The target is a sialate O-acetylesterase domain-containing protein from Pentapetalae.

Target sequence: MLSTNIISSSLYLIFLLSSHLGHTICQSRSSDKTIILLAGQSNMAGRGGVINDQWDGIVPDDCSPTSSILRLNAKHQWVVATEPLHRDIDTNHTCGVGPAMSLAHAVVRKSFGIAEVGLVPCAVGGTNISHWSRGGHLYNQLVRRAKDSLRDGGTIQALVWYQGESDTLLKQDADSYKRRLLKFYLDFRTDLQSPMLPIIQVCK

Starting nanobody, numbered sequentially along the chain: QVQLVESGGGLVQPGGRLRLSCAASGFTFSDYVMQWYRQSPGTERELVAAISGKRGYTDYGDSVKGRFTISRDNAKTTVYLEMNSLKPEDTATYYCSASSDRGLYWGRGTQVTVSS

Structure prediction before any mutation:
Amino acid sequence: MLSTNIISSSLYLIFLLSSHLGHTICQSRSSDKTIILLAGQSNMAGRGGVINDQWDGIVPDDCSPTSSILRLNAKHQWVVATEPLHRDIDTNHTCGVGPAMSLAHAVVRKSFGIAEVGLVPCAVGGTNISHWSRGGHLYNQLVRRAKDSLRDGGTIQALVWYQGESDTLLKQDADSYKRRLLKFYLDFRTDLQSPMLPIIQVCK
Amino acid sequence: QVQLVESGGGLVQPGGRLRLSCAASGFTFSDYVMQWYRQSPGTERELVAAISGKRGYTDYGDSVKGRFTISRDNAKTTVYLEMNSLKPEDTATYYCSASSDRGLYWGRGTQVTVSS
């Protein structure tokens, strides 16, 4: 059941992101990486197949490793992307299958060209939007990983944000969440010097 | 009729070394990421190492990094795992796997036992 829900959310995200990245990729014929930043909490970090703090080791076919999909590891080295993508980032939690591999497969399949996709895991479970404020540990890690992802070339084409379930229990919290989220987006675009960076928000 | 056949497992003393091989057939070898997973009784399967077919990017499980090396020979359609400085906790069934956007395949496994 959990993996079915993740797949459904991933299909919606795949549609939105594939439409945007398809346009951008057609304008670029570079062999450089298409870099996608992955941030948020447990749903982005991935819990598919995790039962009693143990991952079942089952990788769905549409999440299988492929040569064109890379992951930036915790030491900021590009490696072949294998699930769990966040295993060395969200270290206080057992990680499982998340939405980003299905997304990456769809981007490669639907983009009408050979593209190398570089995934940058930054999500940490059990966090709320205030943990992502400019200057905080999670924010600083996101900025540093984003900048270091460019070391070998490539272009950061999107931030995918999958968070909010910890912040929306009350109406007052929901209004505060929107304000803090918009500030986070503005601050992040400013600090990356990318005022037009597409941000794909999942949930809410 | 994809086939992945592991070999090279066995009994070895702590601190020893082994080399696992996985012979592959039934698919275009260089298009696939080749992987080694392992599983001990009562535990879940875990990634040991992976290597891409085109550029040779690798990834390693944290518990084996620095001690194990994955490599491939595309002409022989074979992937290898060099295991050095073996520890009792490396005792497991080791599985070869091949994956791409077209499929995910598993071998039958080879046993590695590290014991005095």
């Amino acid at each position: 059941m959990l993996s079915t829900n993740i797949i459904s959310s991933s299909l919606y995200l795949i549609f939105l992101l594939s439409s945007h990245l398809g346009h951008t990729i057609c304008q670029s014929r570079s062999s450089d990486k298409t870099i996608i930043l992955l941030a948020g909490q447990s749903n982005m970090a991935g819990r598919g197949g995790v039962i009693n703090d143990q991952w079942d080791g089952i990788v769905p076919d549409d999440c299988s490793p492929t040569s064109s999909i890379l992951r930036l590891n915790a030491k900021h080295q590009w490696v072949v992307a294998t699930e769990p993508l966040h295993r060395d980032i969200d270290t206080n939690h057992t990680c499982g299958v998340g939405p980003a591999m299905s997304l990456a497969h769809a981007v490669v399949r639907k983009s009408f060209g050979i593209a190398e996709v570089g995934l940058v895991p930054c999500a940490v479970g059990g966090t709320n939007i205030s943990h992502w404020s400019r200057g905080g540990h999670l924010y600083n890690q996101l900025v540093r990983r984003a900048k270091d992802s460019l070391r070998d070339g490539g272009t950061i084409q999107a931030l995918v944000w999958y968070q909010g379930e910890s912040d929306t229990l009350l109406k007052q919290d929901a209004d505060s969440y929107k304000r803090r989220l918009l500030k986070f987006y503005l601050d992040f675009r400013t600090d990356l010097q990318s005022p037009m960076l597409p941000i794909i928000q999942v949930c809410k | 009729q994809v086939q992945l056949v592991e070999s090279g497992g066995g009994l070895v003393q702590p601190g020893g070394r082994l080399r696992l091989s996985c012979a592959a057939s039934g698919f275009t070898f260089s298009d696939y990421v080749m992987q080694w997973y392992r599983q001990s009784p009562g535990t879940e399967r875990e990634l040991v190492a992976a290597i891409s077919g085109k550029r040779g990017y690798t990834d390693y499980g944290d518990s084996v990094k620095g001690r194990f090396t994955i490599s491939r020979d595309n002409a022989k359609t074979t992937v290898y795992l060099e295991m050095n400085s073996l520890k009792p906790e490396d005792t497991a069934t080791y599985y070869c796997s091949a994956s791409s956007d077209r499929g995910l395949y598993w071998g039958r496994g080879t046993q590695v036992t590290v014991s005095s």

Every structure and change in binding described here comes from computer prediction, and none is a laboratory measurement.

Problem: What does the swap R102→S do in the binder's CDR3?

Solution: It is predicted to be tolerated, with no real gain, so the parent sequence stays. Neither arginine nor serine holds a steady contact with the target, which suggests that the long, charged side chain is dispensable. Nearby, binder D101 gains a hydrogen bond to target T66, and binder K65 no longer sits close to the like-charged target K75, but neither shift brings an advantage.

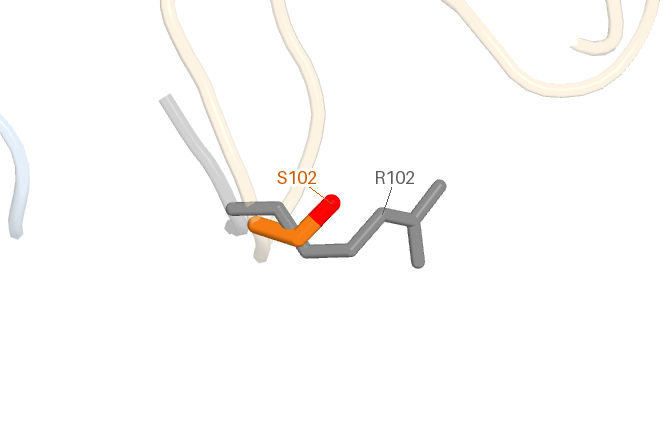
R102→S, with no target residue near enough to draw; close-ups show the old side chain in gray, the new one in orange and target residues in blue. In every panel, a dashed line is a polar contact in that particular model; a bond that most other predictions lack is treated as absent in the text.

Problem: How does a candidate with D59→S in CDR2 compare?

Solution: Predicted affinity decreases sharply, and the swap is dropped. The aspartate forms salt bridges with target R71 and R87, hydrogen-bonds to T82 and lies against V79. Serine keeps a hydrogen bond to R87 and rests on V80, but loses both salt bridges and the link to T82. Shorter and uncharged, it probably cannot engage so many polar partners at once.

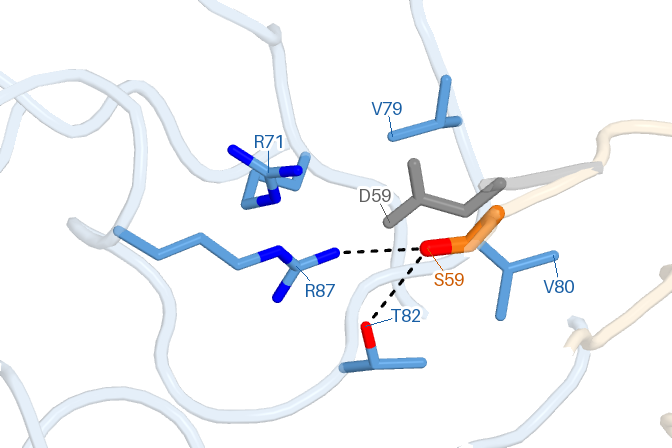
D59→S beside target R71, V79, V80, T82 and R87.

Problem: What follows from R55→I/S100→G/G103→S, spread over CDR2 and CDR3?

Solution: The combination is expected to hurt badly, and the model cannot place this candidate on the target with confidence. In the parent sequence, binder R55 makes a salt bridge with target E116, which isoleucine cannot form. Binder S100 only grazes target S64, P65 and T66, and G103 has no stable contact, but removing one glycine and adding another could reshape the loop. Any of the three might be responsible.

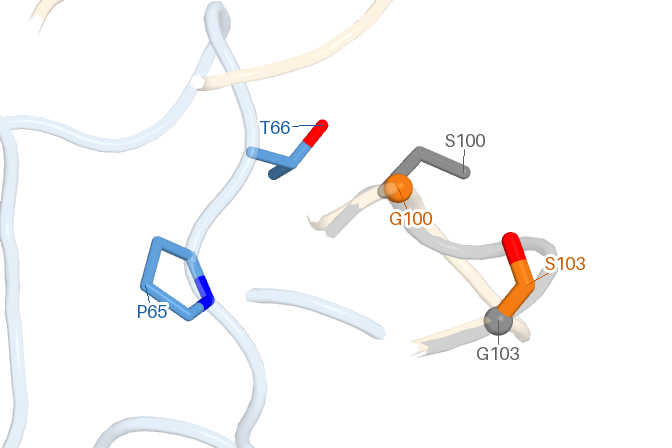
S100→G and G103→S, with target P65 and T66.

Problem: Take V33→D/Q35→L in CDR1, together with R55→S. What is the prediction?

Solution: This candidate is far inferior by the score and has no reliable binding position. Binder V33 nestles against target P65, T66, S67 and V80, and binder Q35 also leans on P65. Aspartate would put a charge where a small hydrocarbon group lies covered, which is usually costly. Leucine changes the second contact with the proline, and serine gives up the salt bridge to target E116, so the cause cannot be isolated.

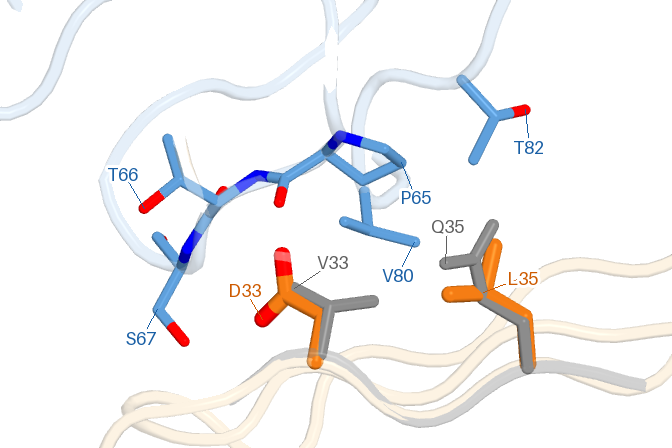
V33→D and Q35→L, laid onto the earlier design's pose, with target P65, T66, S67, V80 and T82.

Problem: How does the binder respond to T58→S in CDR2 plus S100→P/L104→R in CDR3?

Solution: The set is predicted to impair binding and is not kept. Binder T58 only brushes target V79 and V80, whereas S58 makes a backbone-to-backbone hydrogen bond with V80, and binder Y60 and D62 pick up contacts with target R87. In CDR3, however, proline loses the serine's light touch on target S64, P65 and T66, and arginine skims target V59 and S64 without the leucine's slight contact with D61. Proline restricts the backbone and lacks an amide hydrogen, which may matter here, but the contacts do not clearly explain the decline.

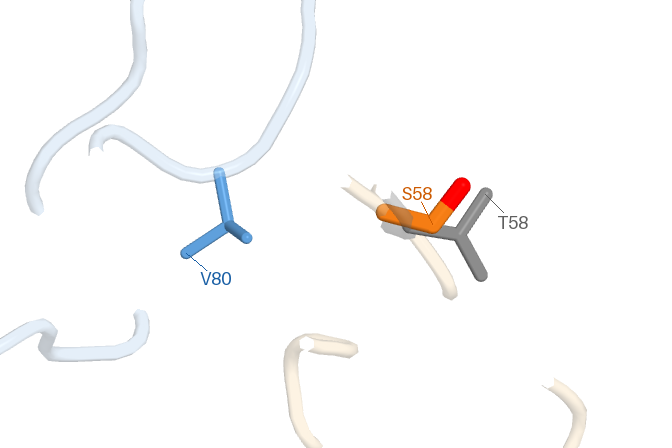
T58→S next to target V80.

Problem: What is the effect of S99→I alone, in CDR3?

Solution: It is predicted to be severely damaging, leaving no trustworthy model of the complex. The serine hydrogen-bonds to the backbone of target P65. Isoleucine cannot make that side-chain bond, and its branched bulk plausibly crowds a spot where the two chains come close.

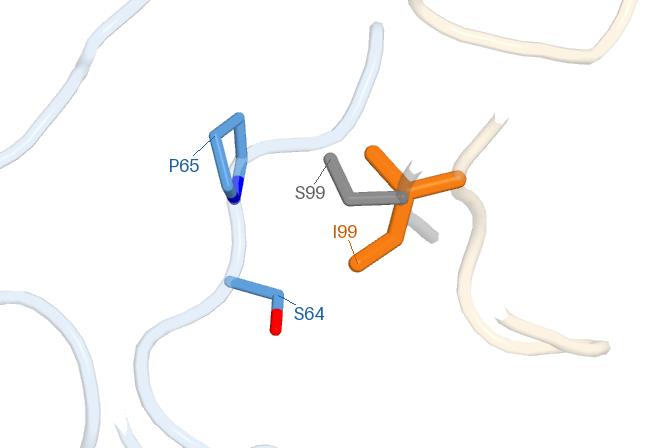
S99→I near target S64 and P65.

Problem: Back in CDR2, how does D59→N fare?

Solution: Predicted affinity is essentially unchanged, and the parent sequence is retained. Asparagine gives up the salt bridges to target R71 and R87, yet it still lies on V79 and hydrogen-bonds to T82, R87 and the backbone of V80. Set beside the serine result, this suggests that aspartate's size and hydrogen-bonding reach matter more than its charge.

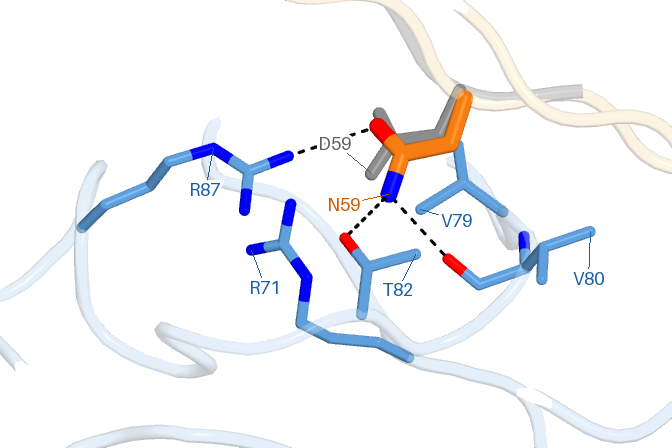
D59→N among target R71, V79, V80, T82 and R87.

Problem: What happens with one swap in each CDR, D31→N/S52→M/S100→T?

Solution: Binding is expected to suffer greatly, and no dependable pose emerges. Binder S52 sits against target S67, while binder D31 and S100 make only glancing contacts with the same target loop. Methionine is by far the largest increase in size and may not fit, although this candidate cannot separate it from the two milder swaps.

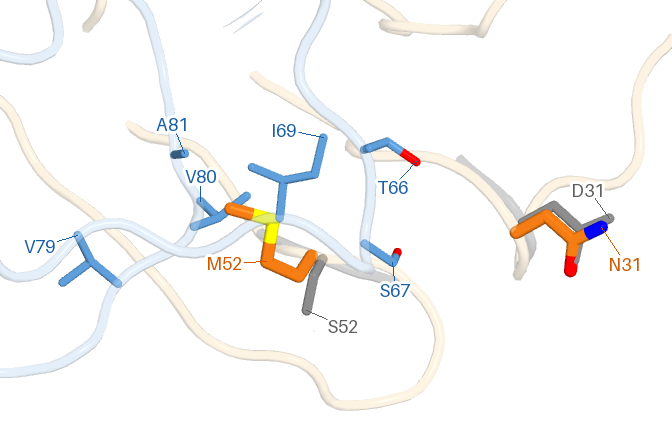
S52→M and D31→N, laid onto the earlier design's pose, with target T66, S67, I69, V79, V80 and A81.

Problem: And if the candidate carries Q35→W/K54→T/S99→W?

Solution: Predicted affinity falls steeply, and the binder's placement becomes uncertain. Binder Q35 and S99 both meet target P65, whereas binder K54 has no lasting contact. Tryptophan can stack well on proline, but two such rings probably need more room than this site offers. That reading agrees with S99→I without proving which swap does the harm.

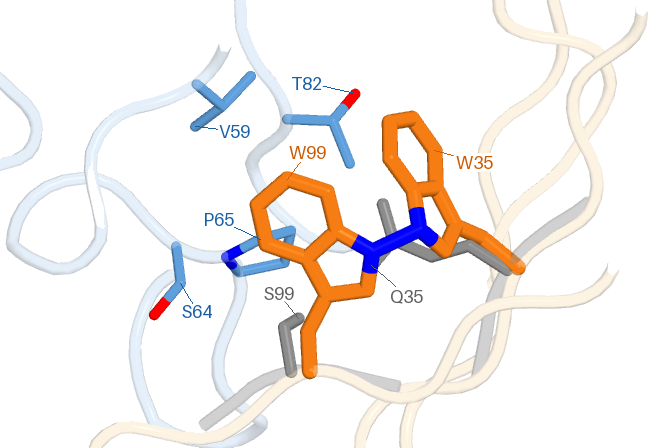
S99→W and Q35→W, with target V59, S64, P65 and T82.

Problem: Where does V33→L/R55→W/D59→N stand against the parent sequence?

Solution: It is much inferior by the score, with no convincing docked arrangement. Since D59→N is tolerated alone, suspicion falls mainly on the other two swaps. Leucine is hydrophobic like valine but reaches farther, and may overfill the space by target P65, T66, S67 and V80. Tryptophan cannot replace the arginine's salt bridge to target E116.

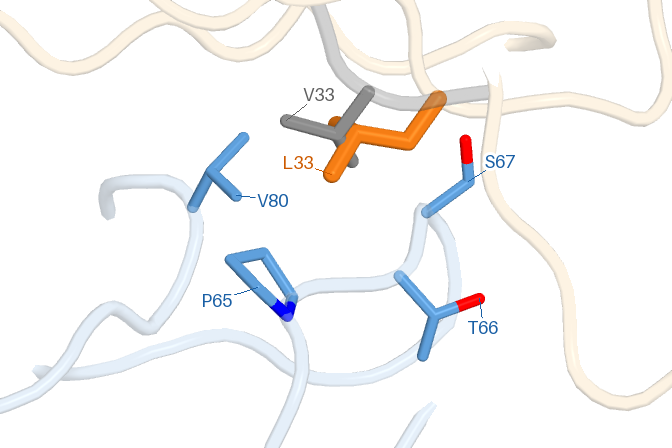
V33→L against target P65, T66, S67 and V80.

Problem: What comes of V33→K/Q35→M in CDR1, joined by L104→Y in CDR3?

Solution: These swaps are predicted to impair binding heavily, and the model settles on no credible complex. Lysine brings length and charge to the valine's close fit near target P65 and V80, and methionine removes the polar end of the glutamine that rests on P65. Tyrosine enlarges a residue that only skirts target V59, D61 and S64. The lysine is a likely suspect, but it is not tested alone.

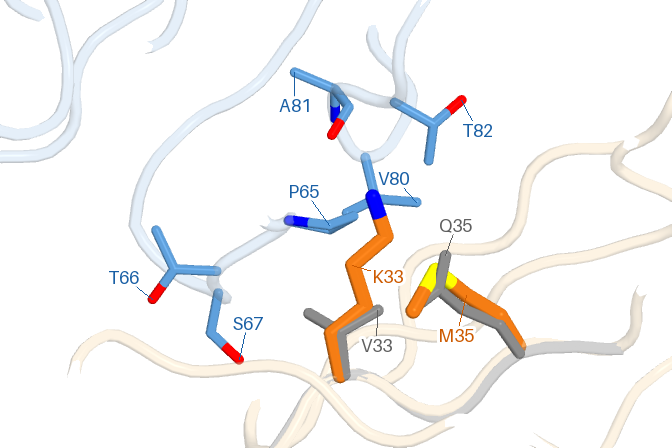
V33→K and Q35→M, laid onto the earlier design's pose, with target P65, T66, S67, V80, A81 and T82.

Problem: What does K54→N do by itself in CDR2?

Solution: It is expected to help, and this candidate becomes the parent sequence. The lysine has no consistent partner on the target, while the shorter, neutral asparagine lightly touches target S67. So faint a contact does little to explain the gain.

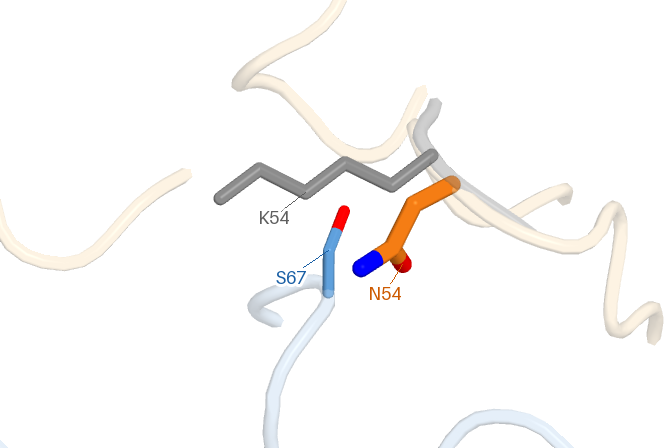
K54→N beside target S67.

Problem: With N54 in place, how does the CDR3 set S99→G/D101→L/R102→S perform?

Solution: It is predicted to be advantageous, and all three swaps pass into the parent sequence. Where binder D101 only grazes target T66 and H105, L101 settles against T66 and the helix residues H105, V108 and R109, and makes backbone hydrogen bonds with T66 and R109. Leucine plausibly suits the surface offered by a valine, a histidine ring and the hydrocarbon stem of an arginine.

Binder G99 loses the serine's hydrogen bond to target P65, but binder S100 now bonds to that proline backbone to backbone. Binder S102 lightly touches target D61 and R109, while binder L104 gains packing on target V59, and E44 on target Q54. Because R102→S alone is neutral, the leucine and glycine are the likelier contributors, though the credit belongs to the set.

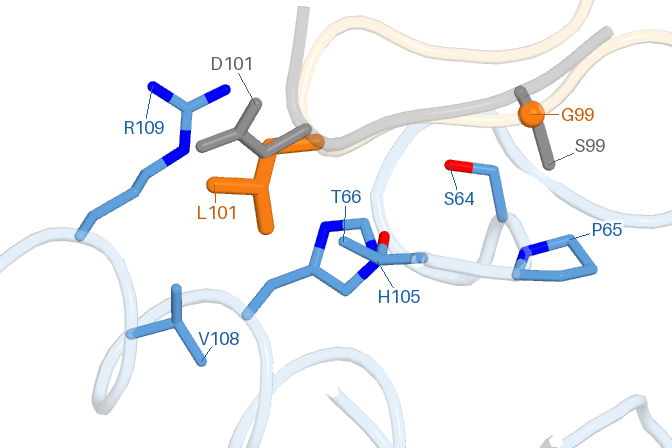
D101→L and S99→G, with target S64, P65, T66, H105, V108 and R109.

Problem: What if N54→K now restores the original CDR2 residue?

Solution: The reversal is predicted to make little difference, so N54 remains. Lysine again finds no steady partner, and the light touch on target S67 disappears. The earlier benefit of asparagine is not evident with the altered CDR3, which argues against treating this position as an anchor.

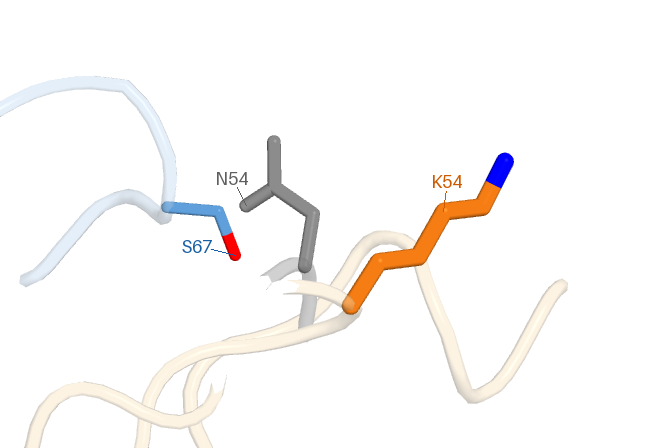
N54→K near target S67.

Problem: How is binding affected by Y32→F in CDR1?

Solution: The candidate is about level by the score, and the tyrosine stays. Both rings make only marginal contact with target S67, so the hydroxyl that distinguishes them appears to add little.

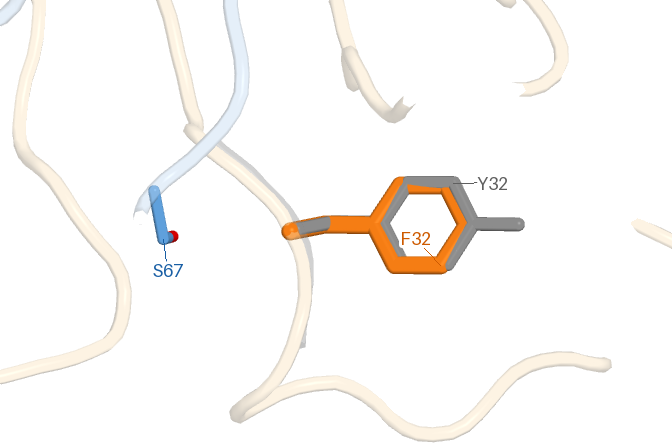
Y32→F beside target S67.

Problem: What is the outcome of D59→Y in CDR2?

Solution: It is expected to hurt a great deal, and the binder can no longer be positioned with confidence. The swap removes the aspartate's salt bridges to target R71 and R87 and its fit against V79. Since neutral asparagine is tolerated in an earlier parent sequence, the size of the ring is a more likely problem than the missing charge.

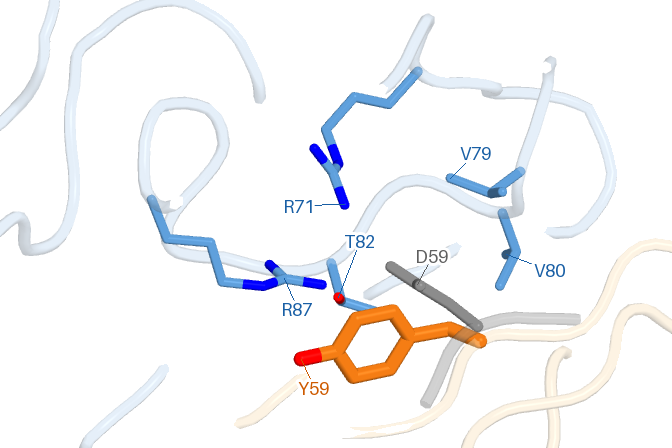
D59→Y, laid onto the earlier design's pose, with target R71, V79, V80, T82 and R87.

The best design carries K54→N/S99→G/D101→L/R102→S. It is far superior to the start by the score, although its modelled interface is only moderately confident.

Final sequence: QVQLVESGGGLVQPGGRLRLSCAASGFTFSDYVMQWYRQSPGTERELVAAISGNRGYTDYGDSVKGRFTISRDNAKTTVYLEMNSLKPEDTATYYCSAGSLSGLYWGRGTQVTVSS

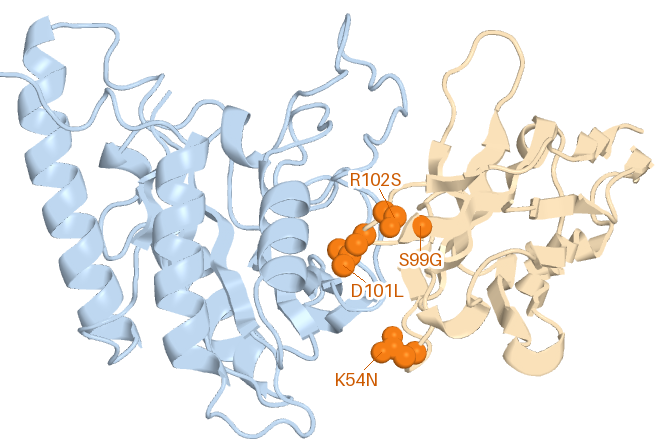
The whole final complex, with the target in pale blue, the binder in pale orange and the side chains that differ from the start as orange spheres.

The predictions favor a binder that fits closely around the target loop from S64 to S67. Binder V33, Q35 and S52 supply modest side chains there, and G53, S100 and L101 add backbone hydrogen bonds. Position 99 seems to need a very small residue, serine or glycine. In that compact CDR3, a hydrophobic leucine at 101 reaches target H105, V108 and R109, and L104 lies on target V59.

On the neighboring strands, the predictions favor aspartate or asparagine at binder position 59, facing target R71 and R87. The aromatic binder Y57 covers target L70, W78, V79 and V80, though no swap tests it. Binder R55 pairs with target E116 and looks worth keeping despite the nearby positive charge of target K33. Binder positions 32, 54 and 102 appear more forgiving.

The clearest things to avoid are serine or tyrosine at binder position 59 and bulk at 99. Larger or charged residues at 33, methionine at 52 and replacements of Q35 or R55 also look risky, but the predictions against them come only from combined swaps.